The starting design is an 84-residue minibinder directed at a Big-1 domain-containing protein from Pseudomonadota, possibly a single domain of that protein. All structures and binding outcomes here come from computation, not measurement.

Target sequence: MSYVSPENSKILYGSKPQVLADGTHAAVIKIRLRDHWNRPVSGRQTEIIADVPTAQITQPGPTDNEGLALAYVRSTVPGPVNVTARVLPIGQVIA

Starting design: DEPYKEREVNAKPKGALSPEEREEVKRIVKAAKKKMEKLSEKERKALEKEVDKKFAKMEEEALKNGNGPMTLTFQIPHAAPSSQ

The binder pairs with the target along two strand edges. Binder residues 7 to 9 run beside target Ile11 and Tyr13, while residues 70 to 78 follow the target from Val87 to Gly79. Two binder helices gather around target His36 and Trp37. Each step swaps binder residues in the parent sequence, the best design so far, and is compared with it. Swaps are made together, so their individual effects can only be inferred.

## Step 1: positions 29, 71 and 74

Asparagine in place of Val29, with leucine in place of both Thr71 and Phe74, is expected to weaken binding greatly. In the parent, Val29 rests against target His36 and Trp37, Thr71 against target Thr84 and Arg86, and Phe74 against target Ile11, Ile29 and Val83. The variant cannot be placed reliably on the target, so its contacts are unknown, and it is dropped.

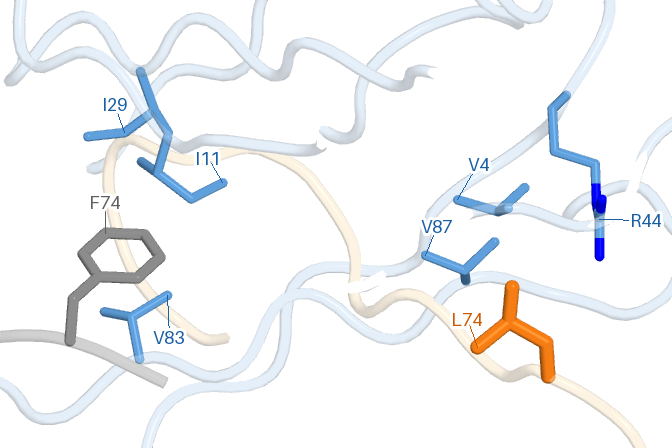
Leucine in place of Phe74 near target Ile11, Ile29 and Val83, with the variant laid onto the earlier pose (old side chain gray, new orange, target residues blue). Dashes in these pictures mark polar contacts in a single prediction; the description keeps to bonds found in a majority of the models.

## Step 2: positions 7, 55 and 78

With threonine in place of Arg7, valine in place of Phe55 and phenylalanine in place of His78, modelled binding rises. Phe78 keeps the histidine's contacts and adds target Val19 and Val73, a nonpolar setting that plausibly suits the greasier ring. Val55, in the second helix, reaches target Tyr3 as well as His36. Thr7 stays paired with target Tyr13 but gives up a hydrogen bond to Ser15. All three swaps enter the parent sequence.

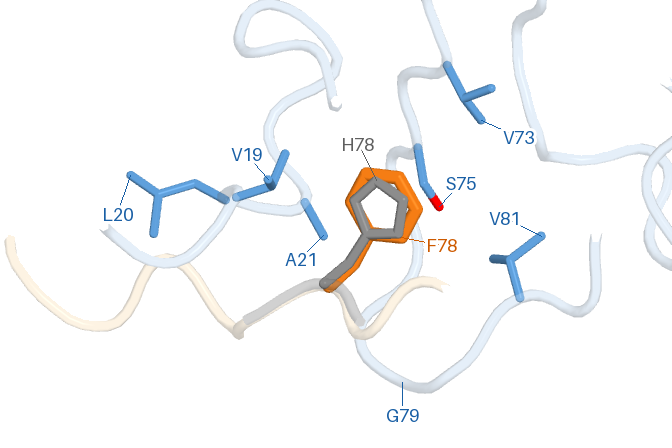
Phenylalanine in place of His78, with target Val19, Ala21, Val73 and Val81.

## Step 3: positions 2 and 52

With lysine in place of Glu2 and glutamate in place of Asp52, the complex is predicted to form less readily. Position 2 loses touch with target Lys16, perhaps through charge repulsion. In the second helix, the longer Glu52 keeps the hydrogen bond to target Trp37 but loses the one to His36. The parent stands.

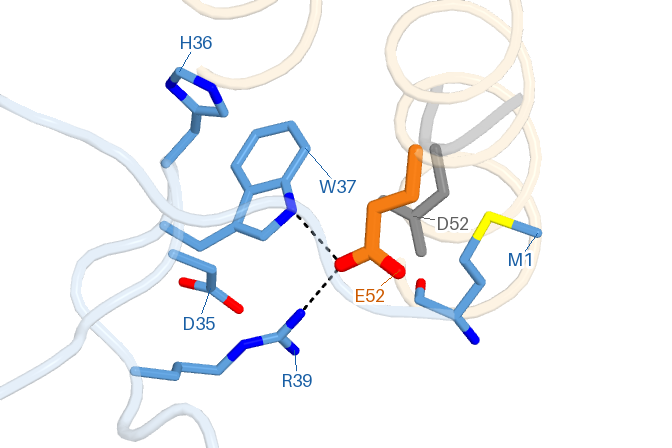
Glutamate in place of Asp52, with target His36, Trp37 and Arg39.

## Step 4: positions 6 and 52

The variant with isoleucine in place of Glu6 and asparagine in place of Asp52 behaves as a poorer binder in the model. Ile6, on the first strand, still touches target Leu12 but cannot form the salt bridge to Lys30. Asn52, like Glu52, misses target His36, suggesting that this bond depends on both length and charge. Neither swap is kept.

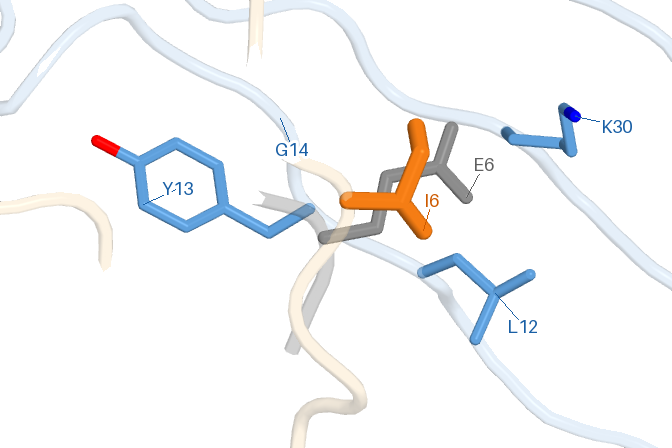
Isoleucine in place of Glu6, with target Leu12 and Lys30.

## Step 5: positions 4, 55 and 75

Valine in place of Tyr4, asparagine in place of Val55 and histidine in place of Gln75 are together predicted to be strongly detrimental. Val4 retains target Gly14 and adds Ser15. Polar Asn55, however, leaves target Tyr3 and only grazes His36, while His75 loses the hydrogen bond to target Asn82. Binder Val29 and Asp52 also let go of target His36, so the helices' hold appears to loosen. The variant is discarded.

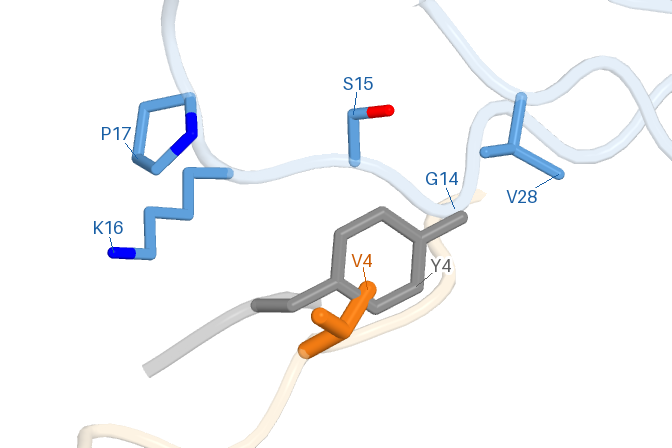
Valine in place of Tyr4, with target Gly14, Ser15 and Lys16.

## Step 6: positions 8 and 73

Leucine in place of Glu8 and phenylalanine in place of Thr73 are expected to leave binding about unchanged. Leu8 forfeits the salt bridge to target Lys10, and Phe73 trades a hydrogen bond to target Thr84 for packing against it. These polar strand contacts may be dispensable, or the effects may cancel. The parent is retained.

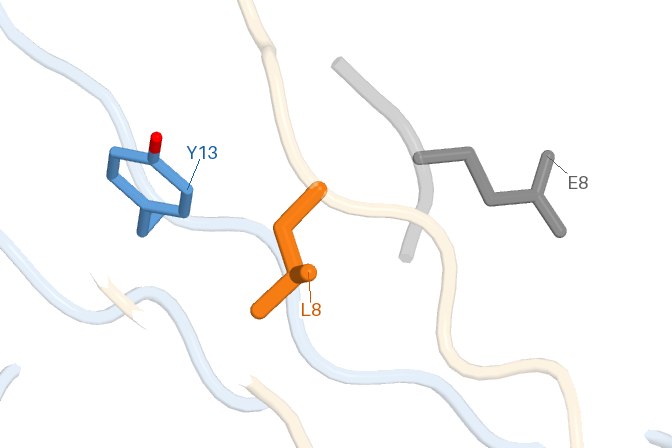
Leucine in place of Glu8 near target Tyr13, with the old binder laid onto the new pose.

## Step 7: positions 4, 72 and 74

With methionine in place of Tyr4, proline in place of Leu72 and tyrosine in place of Phe74, modelled binding drops. Proline has no backbone amide hydrogen, and position 72 loses its pairing with target Ala85 and its packing on Ile11. Tyr74 shifts from target Ile11 and Ile29 toward Tyr13, possibly because its hydroxyl resists burial. Met4 loses target Gly14. None is carried forward.

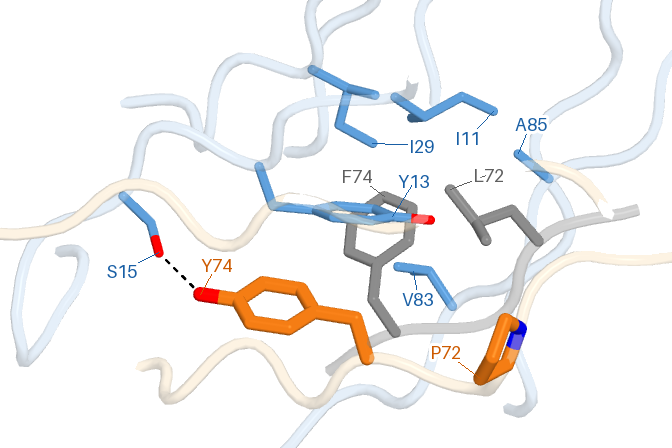
Tyrosine in place of Phe74 and proline in place of Leu72, with target Ile11, Tyr13, Val83 and Ala85.

## Step 8: positions 17 and 78

With phenylalanine in place of Leu17 and asparagine in place of Phe78, the computed complex forms less readily. Loop residue 17 still lies against target Tyr3. The likelier cause is small, polar Asn78, which only skims the pocket that phenylalanine fills and loses the backbone bond to target Gly79. The parent stands.

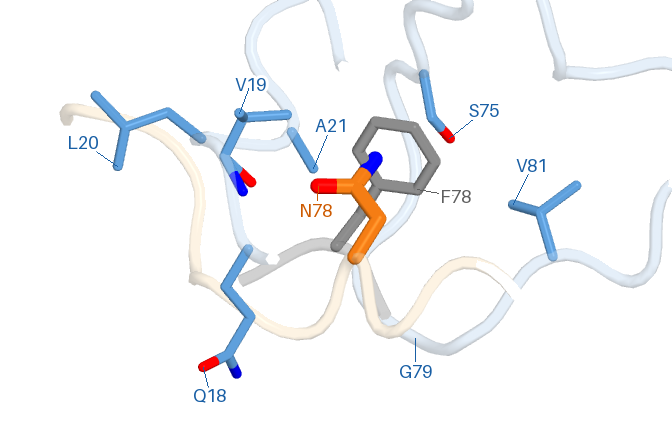
Asparagine in place of Phe78, with target Val19, Ala21, Ser75 and Gly79.

## Step 9: positions 6 and 29

The variant with glutamine in place of Glu6 and phenylalanine in place of Val29 is a weaker predicted binder. Neutral Gln6 loses target Leu12 and the Lys30 salt bridge. Phe29 still meets target His36 and Trp37, but binder Lys33, one helical turn away, loses Trp37, perhaps crowded by the ring. Both swaps are dropped.

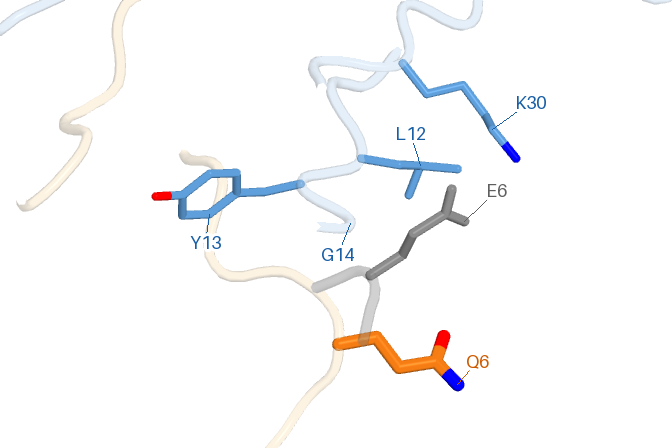
Glutamine in place of Glu6, with target Leu12, Tyr13 and Lys30.

## Step 10: positions 26, 55 and 74

Aspartate in place of Lys26, leucine in place of Val55 and methionine in place of Phe74 are predicted to be detrimental. Asp26 loses a faint contact with target Glu7, whose charge it now shares. Leu55 and Met74 keep their partners, although flexible methionine may fill the site less firmly than a ring. The contacts single out no cause, and the parent remains.

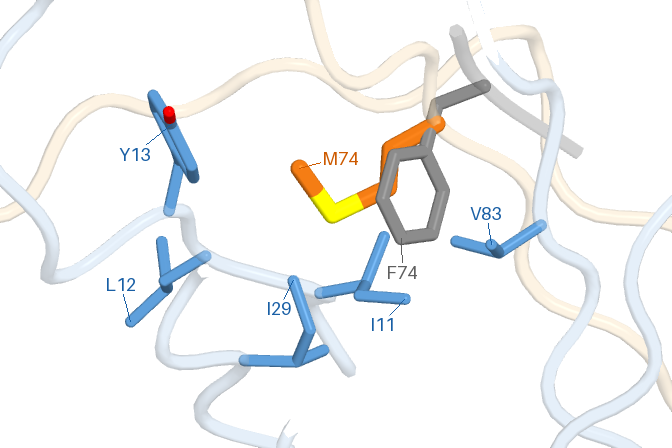
Methionine in place of Phe74, with target Ile11, Tyr13, Ile29 and Val83.

## Step 11: positions 69, 74 and 78

Threonine in place of Pro69, proline in place of Phe74 and tryptophan in place of Phe78 are expected to weaken binding. Trp78 keeps its pocket and adds target Ala27, while Thr69 only brushes target Arg86. Pro74 loses its nonpolar packing and its backbone bond to target Val83, and pairing with target Ala85 and Val87 also breaks. This damaged strand may mask any benefit from tryptophan. The variant is set aside.

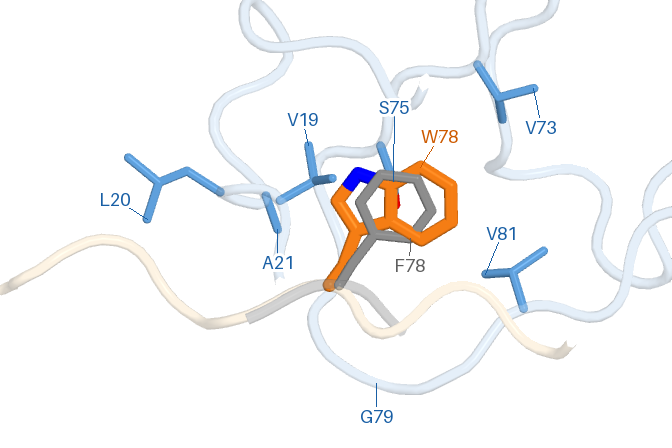
Tryptophan in place of Phe78, with target Val19, Ala21, Val73 and Val81.

## Step 12: positions 3, 69 and 76

With glycine in place of Pro3, arginine in place of Pro69 and asparagine in place of Ile76, modelled binding falls sharply. Asn76 keeps its backbone bond to target Val81 but no longer packs against Ala27, Val73 and Val83. Arg69 brings a positive charge beside target Arg86, and Gly3 loses only marginal contacts. The binder shifts, consistent with lost packing and added repulsion. No swap is kept.

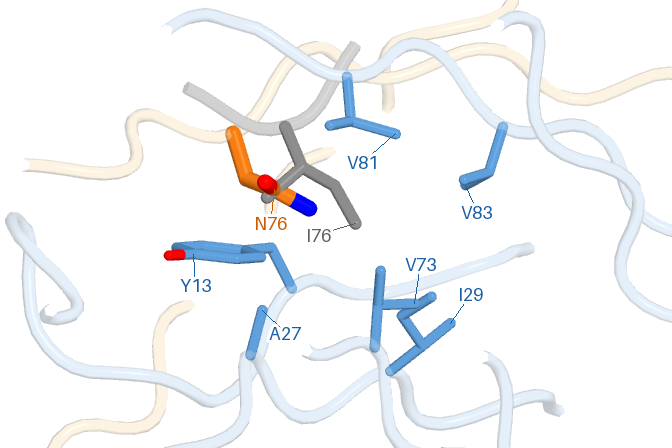
Asparagine in place of Ile76, with target Ala27, Val73, Val81 and Val83.

## Step 13: positions 22, 51 and 74

With phenylalanine in place of Arg22, leucine in place of Val51 and valine in place of Phe74, the complex is predicted to form far less readily. Val74 touches target Ile11 and Tyr13 but appears too short for Ile29 and Val83. Phe22, in the first helix, loses the salt bridge to target Glu7, while Leu51 stays on target Trp37. The parent is unchanged.

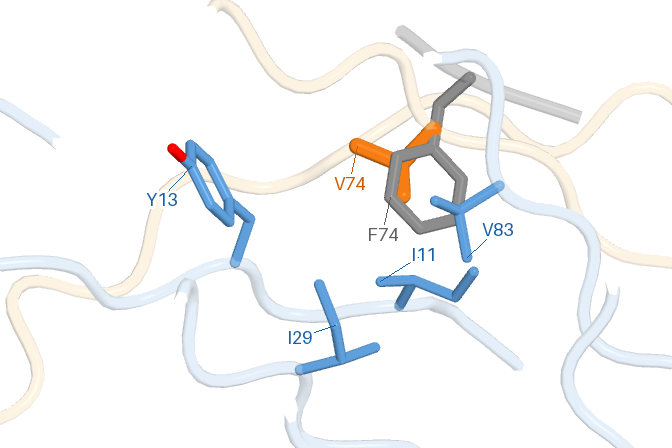
Valine in place of Phe74, with target Ile11, Tyr13, Ile29 and Val83.

## Step 14: positions 36 and 59

The variant with leucine in place of Met36 and arginine in place of Glu59 is modelled as a compromised binder. These helix positions still contact target Trp37 and Tyr3, respectively, so the contacts do not explain the decline. Both swaps are dropped.

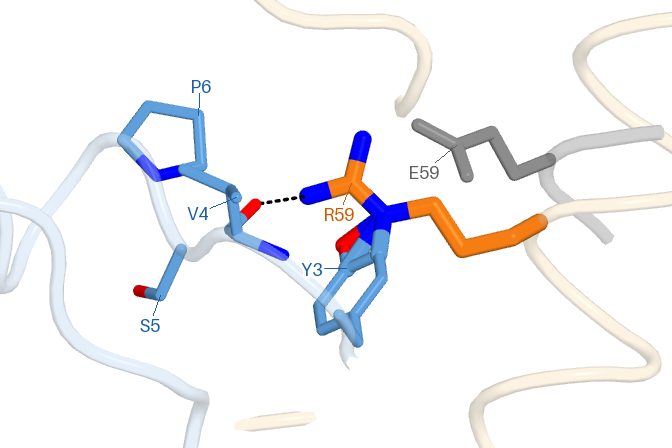
Arginine in place of Glu59, with target Tyr3 and Val4.

## Step 15: positions 22 and 70

Isoleucine in place of Arg22 and phenylalanine in place of Met70 are predicted to be roughly neutral. Ile22 loses the salt bridge to target Glu7, but binder Lys26 takes it over. Phe70 keeps target Val4, Pro6 and Val87 and adds Ser9, suggesting room for a larger nonpolar group. The parent is retained.

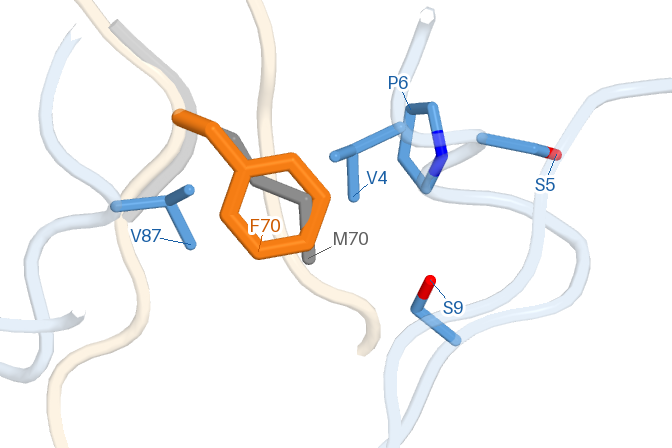
Phenylalanine in place of Met70, with target Val4, Pro6, Ser9 and Val87.

## Step 16: positions 33 and 70

Arginine in place of Lys33 and leucine in place of Met70 are expected to strengthen binding greatly. Arg33 still lies against target Trp37 and now also hydrogen-bonds to its backbone. Leu70 keeps methionine's contacts with target Val4, Pro6 and Val87, and its less flexible side chain may cost less to fix in place. Either could account for the gain, and both join the parent sequence.

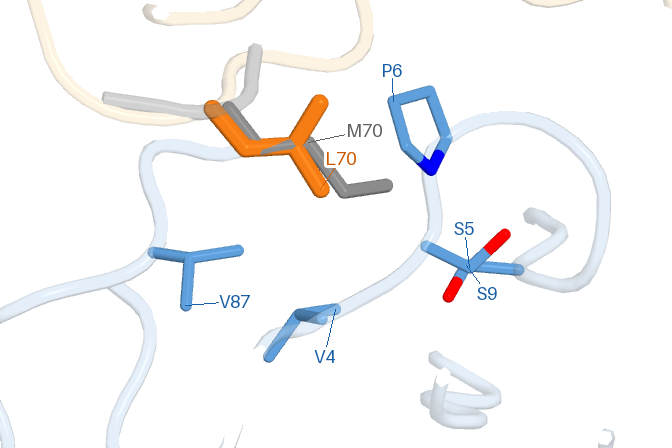
Leucine in place of Met70, with target Val4, Pro6 and Val87.

## Step 17: positions 3 and 5

With alanine in place of Pro3 and valine in place of Lys5, modelled binding rises. Neither old residue holds a steady target contact in this parent. Val5 packs against target Pro17 and restores a backbone bond to Ser15 lost in step 16, in keeping with valine's preference for strands. Ala3 touches the target only lightly. Both swaps are carried forward.

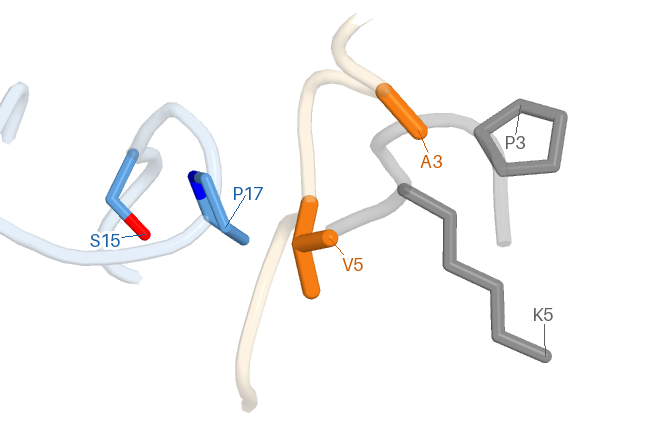
Valine in place of Lys5 and alanine in place of Pro3 near target Ser15 and Pro17, with the old binder laid onto the new pose.

## Step 18: positions 6, 22 and 76

With tryptophan in place of Glu6, histidine in place of Arg22 and leucine in place of Ile76, the computed complex forms less readily. Trp6 spreads across the target's surface but loses the salt bridge to Lys30. His22 cedes the bridge with target Glu7 to binder Lys26, and Leu76 exchanges target Ala27 for Tyr13. Broader packing apparently fails to offset these changes, and the parent stands.

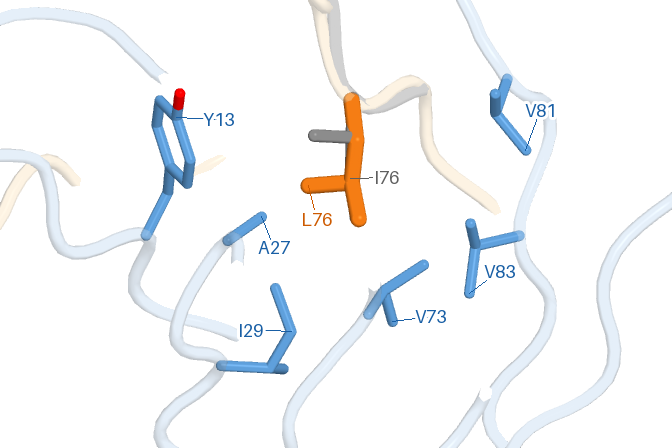
Leucine in place of Ile76, with target Tyr13, Ala27, Ile29 and Val73.

## What the predictions favor

The best design comes from step 17. It carries Ala3, Val5, Thr7, Arg33, Val55, Leu70 and Phe78, and is predicted to bind far better than the start, with a confidently modelled interface.

Final design: DEAYVETEVNAKPKGALSPEEREEVKRIVKAARKKMEKLSEKERKALEKEVDKKVAKMEEEALKNGNGPLTLTFQIPFAAPSSQ

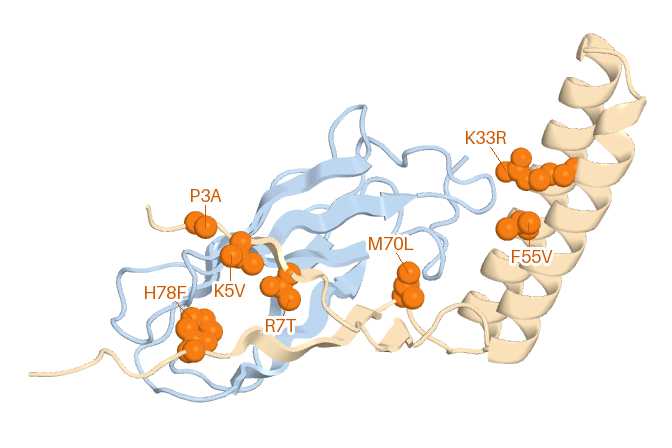
The whole final complex, with the target pale blue, the binder pale orange and side chains that differ from the start as orange spheres.

The predictions favor intact backbone pairing on both edges, with strand-forming residues at binder positions 5 and 7 and no proline at 72 or 74. Nonpolar side chains carry the longer edge: leucine at 70 and 72, isoleucine at 76, and phenylalanine at 74 and 78. Every variant replacing Phe74 fares worse, as do those with asparagine at 76 or 78, though always alongside other swaps.

Around target His36 and Trp37, the models favor compact valines at binder positions 29 and 55, arginine at 33 and aspartate at 52. They also favor keeping binder Glu6 opposite target Lys30 and a positive residue near target Glu7, whereas the polar contacts of binder positions 8 and 73 seem more negotiable. The main things to avoid are polar or undersized groups in the nonpolar sites and like charges facing each other, such as an arginine beside target Arg86.